The target is an AraC-binding-like domain-containing protein from *Bradyrhizobium brasilense*.

Target sequence: MMTQSPDIIGFRFSTADFGQRDRLPIFREQIGRMIVKLDPEPLSVGAFHAEANVRELPGLGIGSWACSNLKFARPRELLDGNDDLVLTIITSGNTRASQRGRDVELGPGQAVLQSSAEAGNMVVPVSPSRFVGLRLPRKALALLVRDPEDMLNRSLPANPRRCVCWRSTSGS

Starting binder sequence: RRRRRRRRRLRRLRRLLRRVARFLREEDDDDDEDVFTVLYNLARVYMKAMGIDDEDEAYEIVEEVM

Co-folded model of the target and the binder:
Amino acid sequence: MMTQSPDIIGFRFSTADFGQRDRLPIFREQIGRMIVKLDPEPLSVGAFHAEANVRELPGLGIGSWACSNLKFARPRELLDGNDDLVLTIITSGNTRASQRGRDVELGPGQAVLQSSAEAGNMVVPVSPSRFVGLRLPRKALALLVRDPEDMLNRSLPANPRRCVCWRSTSGS
Amino acid sequence: RRRRRRRRRLRRLRRLLRRVARFLREEDDDDDEDVFTVLYNLARVYMKAMGIDDEDEAYEIVEEVM
């Protein structure tokens, strides 16, 4: 068992660094270091792919993900009293989020807010997806949000004015 | 009173956006459009929680952070 350091908060992982047999056990070990507990599960036998860069900061978790053929589950067994909110923002590809008996499809520019206090999941199909996950303290948002229940597991539509691209000359 | 609280909350939001932006820009494969998309959605959620449903203001705040 690896010794935890209170100053090491996060991980980087790539399936490209490991053979098929080692990918899942190591990925599970790395994800187990996160504040939000999740169980990664390949959708099919054989290949799943993941690139992950996760940083746990005071009052904020950030994860940058590129994945395919993978389900991130939070079953009842992983509920541990943590009630942080997780905002997932899709930058390419598609995902499906499930919580509270609702399934939501998300494409590029869309986001979904889920609760760590409830069972749920996020499914990345065989087509690769890129997304960012943000862990936000419920208190920070709950003091501002009258009823976060209305926001949970619903897609946040892209800004219609700029949903396709951010300024054609933004390369400067 | 309400304007002071709103102003304080928006300063906290800008600080949060800068922290997220810094993390994302350390990624070699993130481009400015992806960074903007993340920051915009985060700003929208935070501002809606504040009772401010103004997409143009969220966009402007993110532009300033970028």
């Amino acid at each position: 068992m690896m010794t935890q350091s209170p100053d090491i908060i996060g991980f980087r992982f790539s399936t490209a660094d490991f053979g098929q047999r080692d990918r899942l056990p190591i990925f599970r070990e790395q994800i187990g270091r996160m504040i939000v507990k999740l169980d990664p599960e390949p959708l099919s036998v054989g290949a799943f792919h993941a690139e992950a860069n996760v940083r746990e900061l005071p009052g904020l978790g950030i994860g940058s993900w590129a994945c395919s053929n993978l389900k991130f589950a939070r079953p009842r067994e992983l509920l541990d009293g943590n009630d942080d909110l997780v905002l997932t923002i899709i930058t390419s590809g598609n995902t499906r989020a499930s919580q509270r008996g609702r399934d939501v499809e998300l494409g590029p520019g869309q986001a979904v807010l889920q609760s760590s206090a409830e069972a749920g999941n996020m499914v990345v199909p065989v087509s690769p997806s890129r997304f960012v996950g943000l862990r936000l303290p419920r208190k920070a948002l709950a003091l501002l949000v009258r009823d976060p229940e209305d926001m949970l597991n619903r897609s946040l539509p892209a800004n219609p004015r700029r949903c396709v691209c951010w300024r054609s000359t933004s390369g400067s | 009173r309400r304007r002071r609280r709103r102003r304080r909350r928006l300063r906290r939001l800008r600080r949060l956006l800068r922290r997220v932006a810094r993390f994302l820009r350390e990624e070699d494969d993130d481009d400015d459009e992806d960074v903007f998309t993340v920051l915009y959605n985060l700003a929208r959620v935070y501002m809606k929680a504040m009772g401010i449903d103004d997409e143009d203001e969220a966009y402007e705040i993110v532009e300033e952070v970028m």

All structures and binding effects described here are computed predictions, not measurements.

## Variant 1

With Tyr40 to Trp, Asn41 to Gln, Val45 to Phe and Tyr59 to Glu in the binder, the complex is likely far looser than with the starting design. No reliable binding arrangement emerges. Originally, Asn41 hydrogen-bonds to the backbone of target Gly109, and Val45 rests against target Leu87 and Met151. Enlarging both may crowd the second helix, though the other substitutions could also contribute.

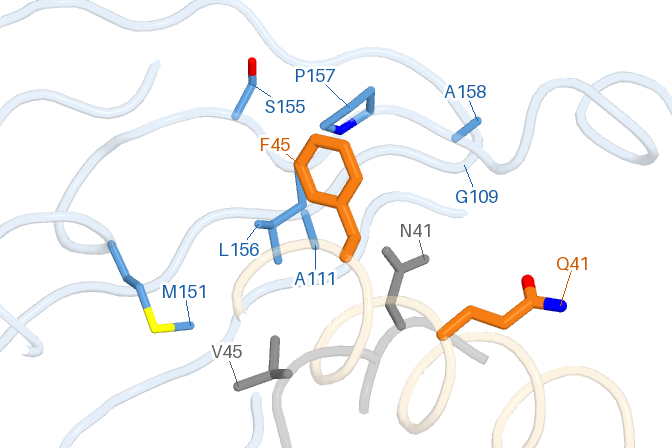
Asn41 to Gln and Val45 to Phe, laid onto the earlier pose near target Gly109, Ala111 and Met151, with old side chains gray, new ones orange and target residues blue. Throughout, dashed lines are the polar contacts of just the one model drawn; the text follows the consensus of the predictions, so the two can differ.

## Variant 2

Arg19 to Gln, Phe23 to Ala, Leu24 to Ala and Asp30 to Pro together weaken predicted binding. In the first helix, Phe23 covers target Asn53, Arg55, Ile62 and Ser64, while Leu24 meets target Val132. The alanines retain little of this packing. New hydrogen bonds, including one from Gln19 to the backbone of target Pro58, apparently cannot compensate.

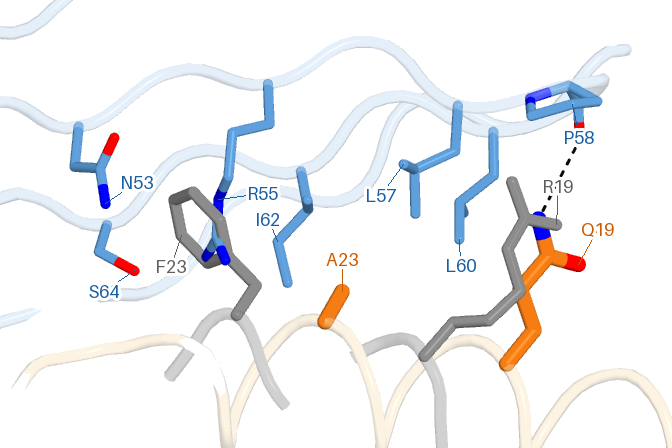
Phe23 to Ala and Arg19 to Gln near target Arg55, Pro58, Leu60 and Ile62.

## Variant 3

Comparing Glu26 to Ile, Phe36 to Asn and Tyr59 to Trp with the best design so far, the predicted advantage lies with the existing design. Ile26 cannot keep the salt bridge to target Arg55, a plausible cost. In the third helix, Trp59 leans on target Arg161 instead of Arg162 and Trp166. Position 36 makes only glancing contact either way.

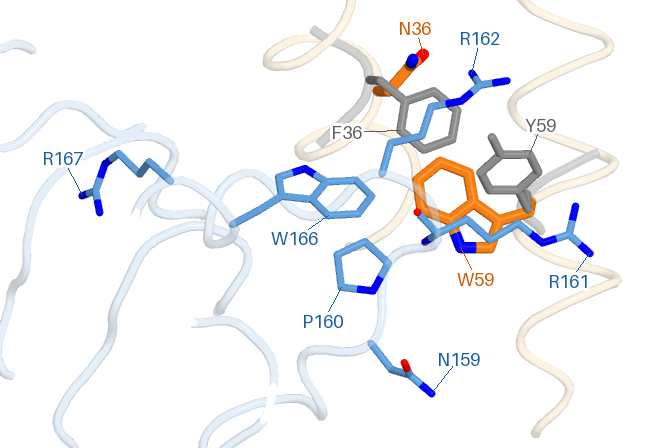
Tyr59 to Trp and Phe36 to Asn near target Arg161, Arg162 and Trp166.

## Variant 4

For Arg19 to Met, Tyr46 to Trp, Asp56 to Glu and Glu63 to Asn, predicted binding is down. The larger ring at position 46 moves from target Leu144 to Ala140 and Leu141. Glu56 pairs with target Arg162 in place of Arg161, Asn63 gives up the salt bridge to target Arg167, and Met19 preserves contact with target Leu60. The displaced ring or the lost charge pair may be responsible.

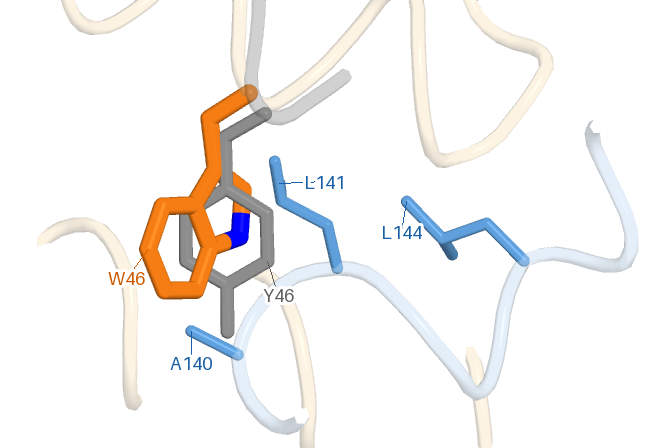
Tyr46 to Trp beside target Ala140, Leu141 and Leu144.

## Variant 5

Relative to the best design so far, Leu16 to Phe, Val45 to Ile and Glu63 to Tyr make the predicted interaction much weaker. Phe16 stays on target Leu60, and Ile45 adds target Leu156 to its partners. However, Tyr63 forfeits the salt bridge, binder Asn41 leaves target Ala111, and binder Arg9 and Ala49 leave target Leu144. Added bulk may unseat neighboring residues, although the contacts do not fully explain so large a drop.

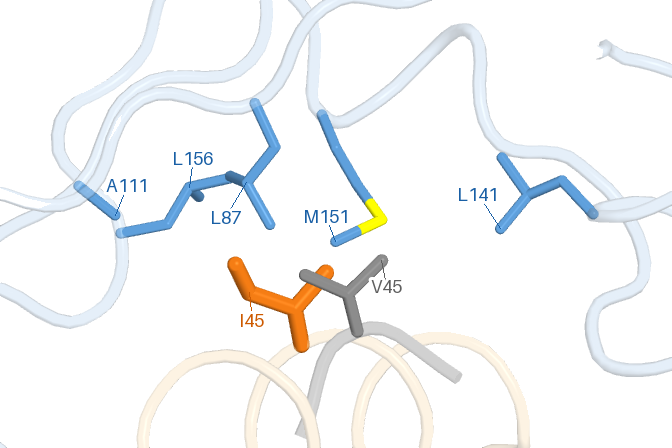
Val45 to Ile among target Leu87, Met151 and Leu156.

## Variant 6

A binder bearing Val20 to Ile, Glu27 to Lys, Arg44 to Tyr and Glu63 to Asp likely forms a looser complex than the best design so far. Ile20 extends its packing from target Leu134 to Leu60 and Ile62, and Tyr44 settles against target Pro157. Against these gains, the charge reversal at loop position 27 removes a salt bridge to target Arg12 and a hydrogen bond to Asn53. The shorter Asp63 also loses target Arg167, so polar losses may outweigh the packing.

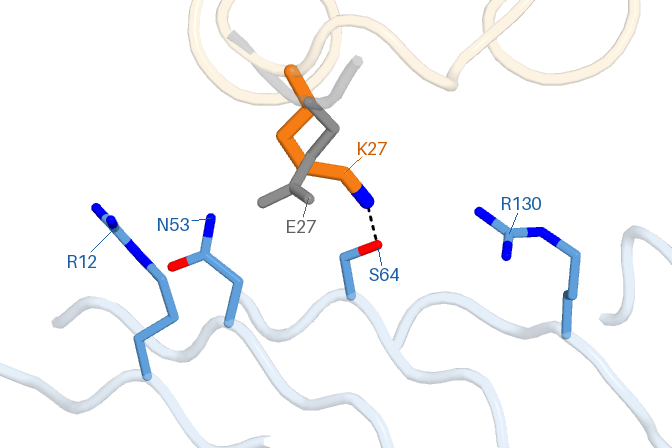
Glu27 to Lys near target Arg12, Asn53, Ser64 and Arg130.

## Variant 7

Thr37 to His, Leu42 to Val, Tyr46 to Ile and Glu63 to Met leave predicted binding about as it is, and are not retained. Val42 keeps target Leu134 but exchanges Leu87 and Leu136 for Ile89, while Ile46 still meets target Leu144. His37 leaves target Gly109, and binder Arg12 gains contact with target Leu143. Met63 drops the salt bridge without a net penalty, suggesting that this pair alone does not explain the earlier declines.

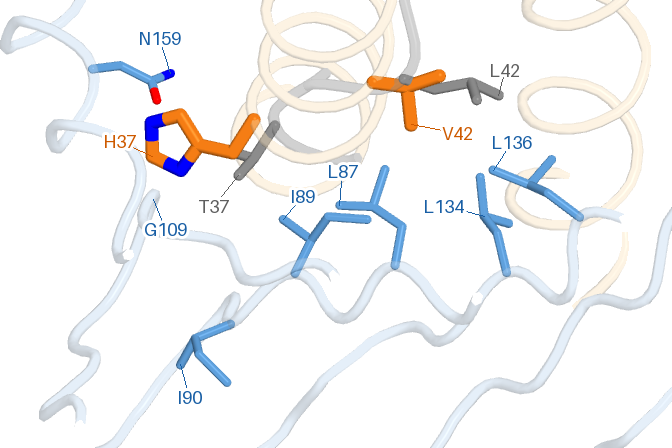
Leu42 to Val and Thr37 to His near target Leu87, Ile89, Gly109 and Leu134.

## Variant 8

Setting Leu42 to Lys, Met50 to Trp and Tyr59 to Arg against the best design so far gives the existing design a large predicted advantage. The variant has no dependable placement on the target. Lys42 would put a charge among target Leu87, Leu134 and Leu136, Trp50 might crowd target Leu144, and Arg59 would face an arginine-rich stretch. Any of these could be disruptive.

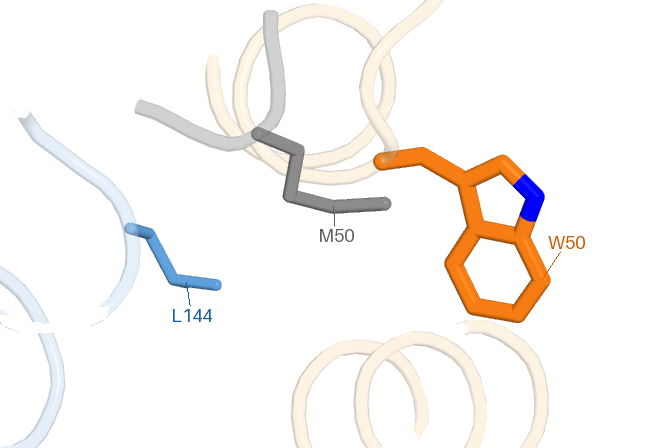
Met50 to Trp beside target Leu144, with the variant laid onto the earlier pose.

## Variant 9

With Val20 to Ile, Glu33 to Asp and Ala49 to Leu, predicted binding is up, and all three are carried forward. Leu49 keeps alanine's contacts with target Leu144 and the Val145 backbone, reaches Pro148 and Met151, and adds a backbone hydrogen bond to Arg146. It appears to fill a hydrophobic recess that alanine leaves partly empty. Ile20 adds target Leu60, while position 33 stays peripheral. Elsewhere, binder Val45 gains target Leu113.

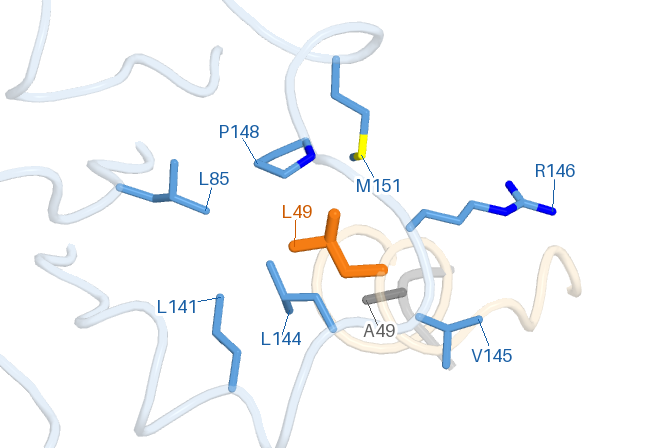
Ala49 to Leu among target Leu144, Val145, Arg146, Pro148 and Met151.

## Variant 10

Arg19 to Trp, Phe36 to Tyr and Arg44 to Gln make the modelled interaction weaker than that of the new best design. Trp19 spreads over target Leu57, Leu60 and Ile62, and Tyr36 meets target Trp166. Yet the replaced arginines had been hydrogen-bonding to the target backbone, Arg19 at Pro58 and Arg44 at Pro157. The extra aromatic packing seems not to repay those losses.

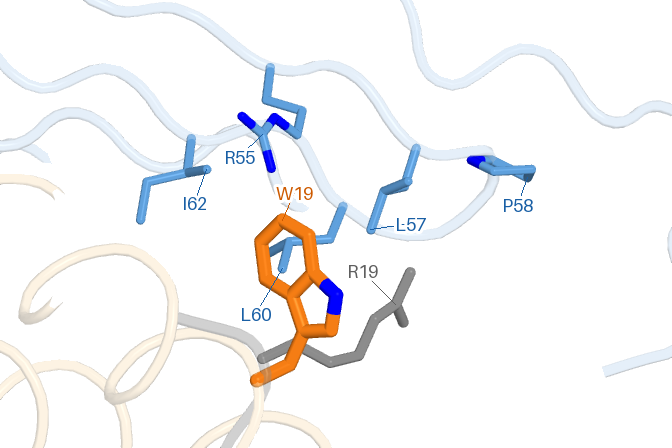
Arg19 to Trp near target Leu57, Pro58, Leu60 and Ile62.

## Variant 11

The complex carrying Asp34 to Ser, Leu49 to Ala and Tyr59 to Glu is likely far looser than with the best design so far. Ser34 still touches target Thr91, but Ala49 retains only target Leu144, losing both the deeper packing and the backbone hydrogen bonds. Glu59 abandons target Asn159 and finds no lasting partner. The result fits a role for Leu49 without separating it from that of Tyr59.

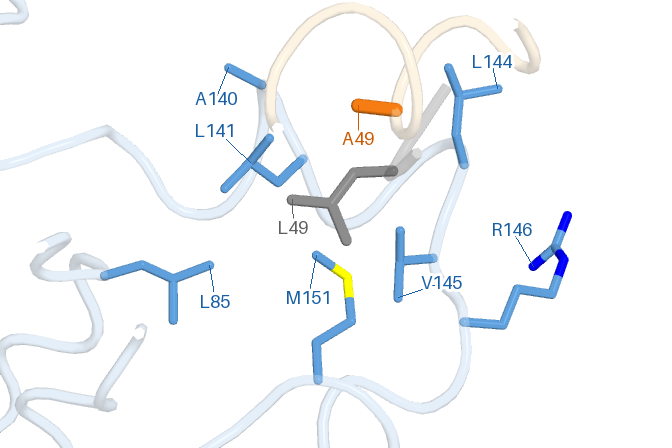
Leu49 to Ala near target Leu144, Val145, Arg146 and Met151.

## Variant 12

Arg19 to Phe, Asp32 to Val and Tyr59 to Asp sharply weaken predicted binding. Phe19 lies against target Leu57 and Leu60 but cannot supply arginine's hydrogen bond to Pro58. Asp59 loses target Asn159, and binder Arg44 releases the backbone of target Pro157. Since position 32 stays off the interface, the substitutions at 19 and 59 are the likelier causes.

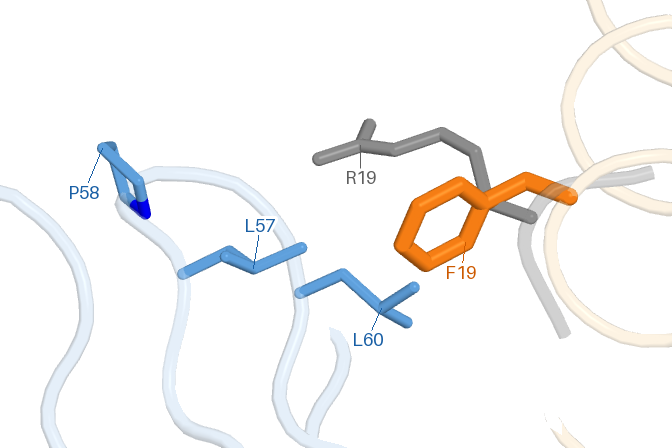
Arg19 to Phe beside target Leu57, Pro58 and Leu60.

## Variant 13

For Phe36 to Tyr, Tyr40 to Phe, Leu42 to Phe and Lys48 to His, the predicted advantage goes to the variant, which becomes the best design so far. Phe42 occupies the same patch as leucine, on target Leu87, Leu134 and Leu136, and may fill it more completely. His48 keeps lysine's contact with target Met151 while adding packing and hydrogen bonds with Arg146, which also forms a salt bridge with binder Asp53. Phe40 leaves target Asn159, and Tyr36 remains marginal. Positions 42 and 48 plausibly drive the gain, but neither is tested alone.

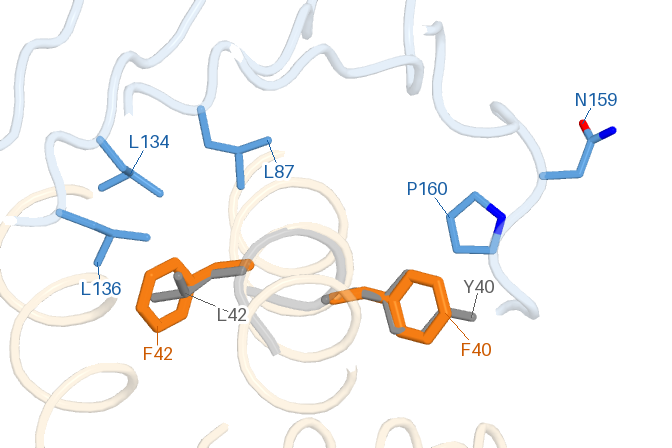
Leu42 to Phe and Tyr40 to Phe near target Leu87, Leu134, Leu136 and Asn159.

## Variant 14

With Val38 to Trp, His48 to Trp, Gly51 to Glu and Tyr59 to Asp, predicted binding is down steeply, and no trustworthy complex is obtained. Val38 sits against target Ile89 and Val132, where tryptophan may not fit. The other substitutions could disturb His48's bonds to target Arg146, the flexible loop after the binder's second helix, and Tyr59's hold on target Arg161.

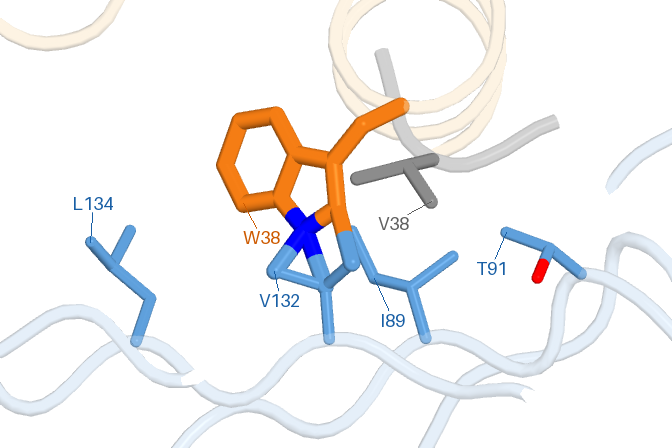
Val38 to Trp among target Ile89, Thr91, Val132 and Leu134.

## Variant 15

Relative to the best design so far, Arg9 to Lys, Asp32 to Glu, Arg44 to Gln and Met50 to Gln make the predicted interaction neither clearly stronger nor weaker, and are not kept. Gln50 trades packing on target Leu141, Leu143 and Leu144 for a hydrogen bond to the Leu141 backbone. Gln44 loses target Pro157, and binder Asp56 and Tyr59 lose contacts with target Arg161. Positions 9 and 32 hardly participate. The contacts do not explain why these losses are tolerated.

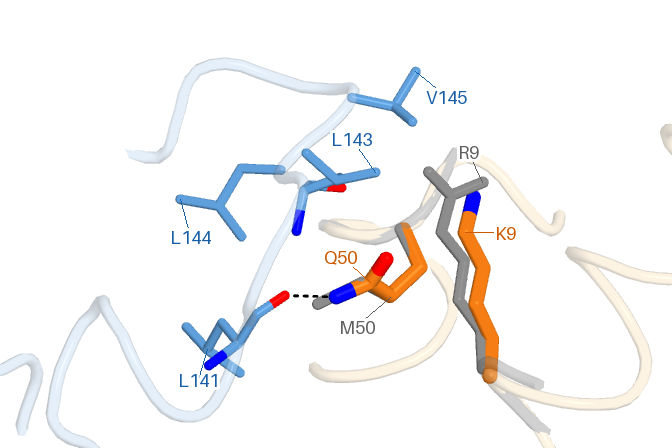
Met50 to Gln and Arg9 to Lys near target Leu141, Leu143, Leu144 and Val145.

## Variant 16

With Phe23 to Gln, Glu26 to Lys, Val38 to Thr and Glu63 to Asn, the complex is likely looser than with the best design so far. Gln23 hydrogen-bonds to target Arg55 but no longer covers Asn53 and Ser64. Lys26 replaces the salt bridge to Arg55 with a like charge, and the more polar Thr38 loses target Ile89. The binder shifts position, and its Asp29 parts from target Arg130, suggesting that the replaced residues help hold it in register.

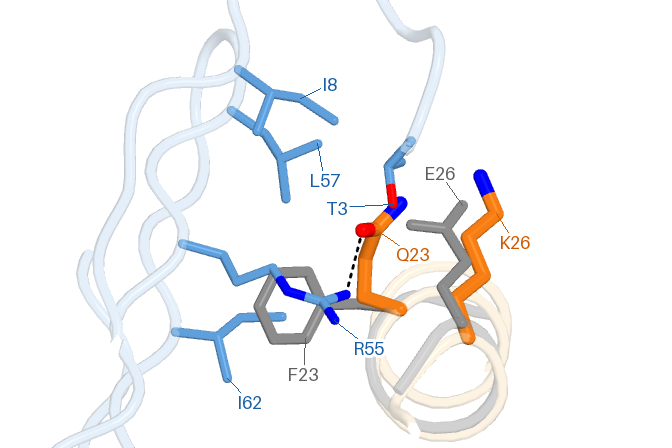
Phe23 to Gln and Glu26 to Lys near target Arg55, Leu57 and Ile62, with the old binder laid onto the new pose.

## What the predictions favor

The best design overall is variant 13, which includes the substitutions of variant 9. Its interface is modelled with confidence, and it is predicted to bind more tightly than the starting design.

Final binder sequence: RRRRRRRRRLRRLRRLLRRIARFLREEDDDDDDDVYTVLFNFARVYMHLMGIDDEDEAYEIVEEVM

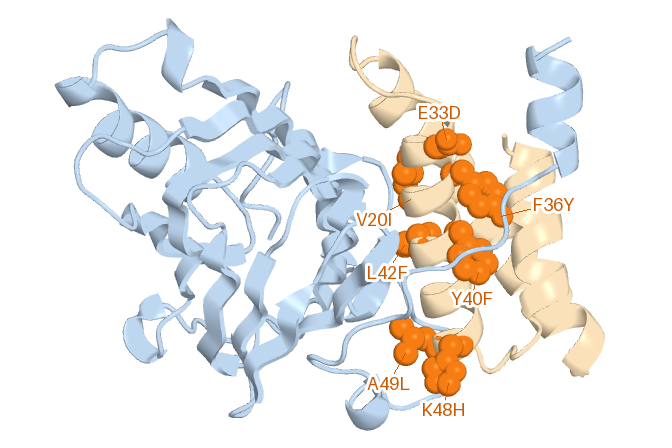
The final complex, with the target pale blue, the binder pale orange and the side chains that differ from the start as orange spheres.

Because substitutions are always grouped, single-position preferences remain inferences. The predictions favor a closely fitted hydrophobic core across the target's strands: binder Ile20 and Phe42 around target Leu134, an aromatic ring at 23 over target Ile62, Leu24 beside target Val132, and compact valines at 38 and 45. At the end of the second helix, they favor leucine at 49 and histidine at 48, combining packing on target Met151 with hydrogen bonds to the Val145–Arg146 loop.

Around this core, the favored design keeps acidic residues at 26, 29 and 53 opposite target Arg55, Arg130 and Arg146, along with Glu27 beside target Asn53. Binder Arg19 and Asn41 hydrogen-bond to the target backbone. Tyrosine is preferred at 59, since every variant replacing it is predicted to bind more weakly. Positions 44, 50 and 63 appear more tolerant.

The predictions argue against bulkier residues at 38 and 45, shrinking 23 or 49, aromatic residues at 19, charge at 42 or 59, and lysine at 26 or 27. Added packing appears most useful when it preserves the surrounding hydrogen bonds and charge pairs.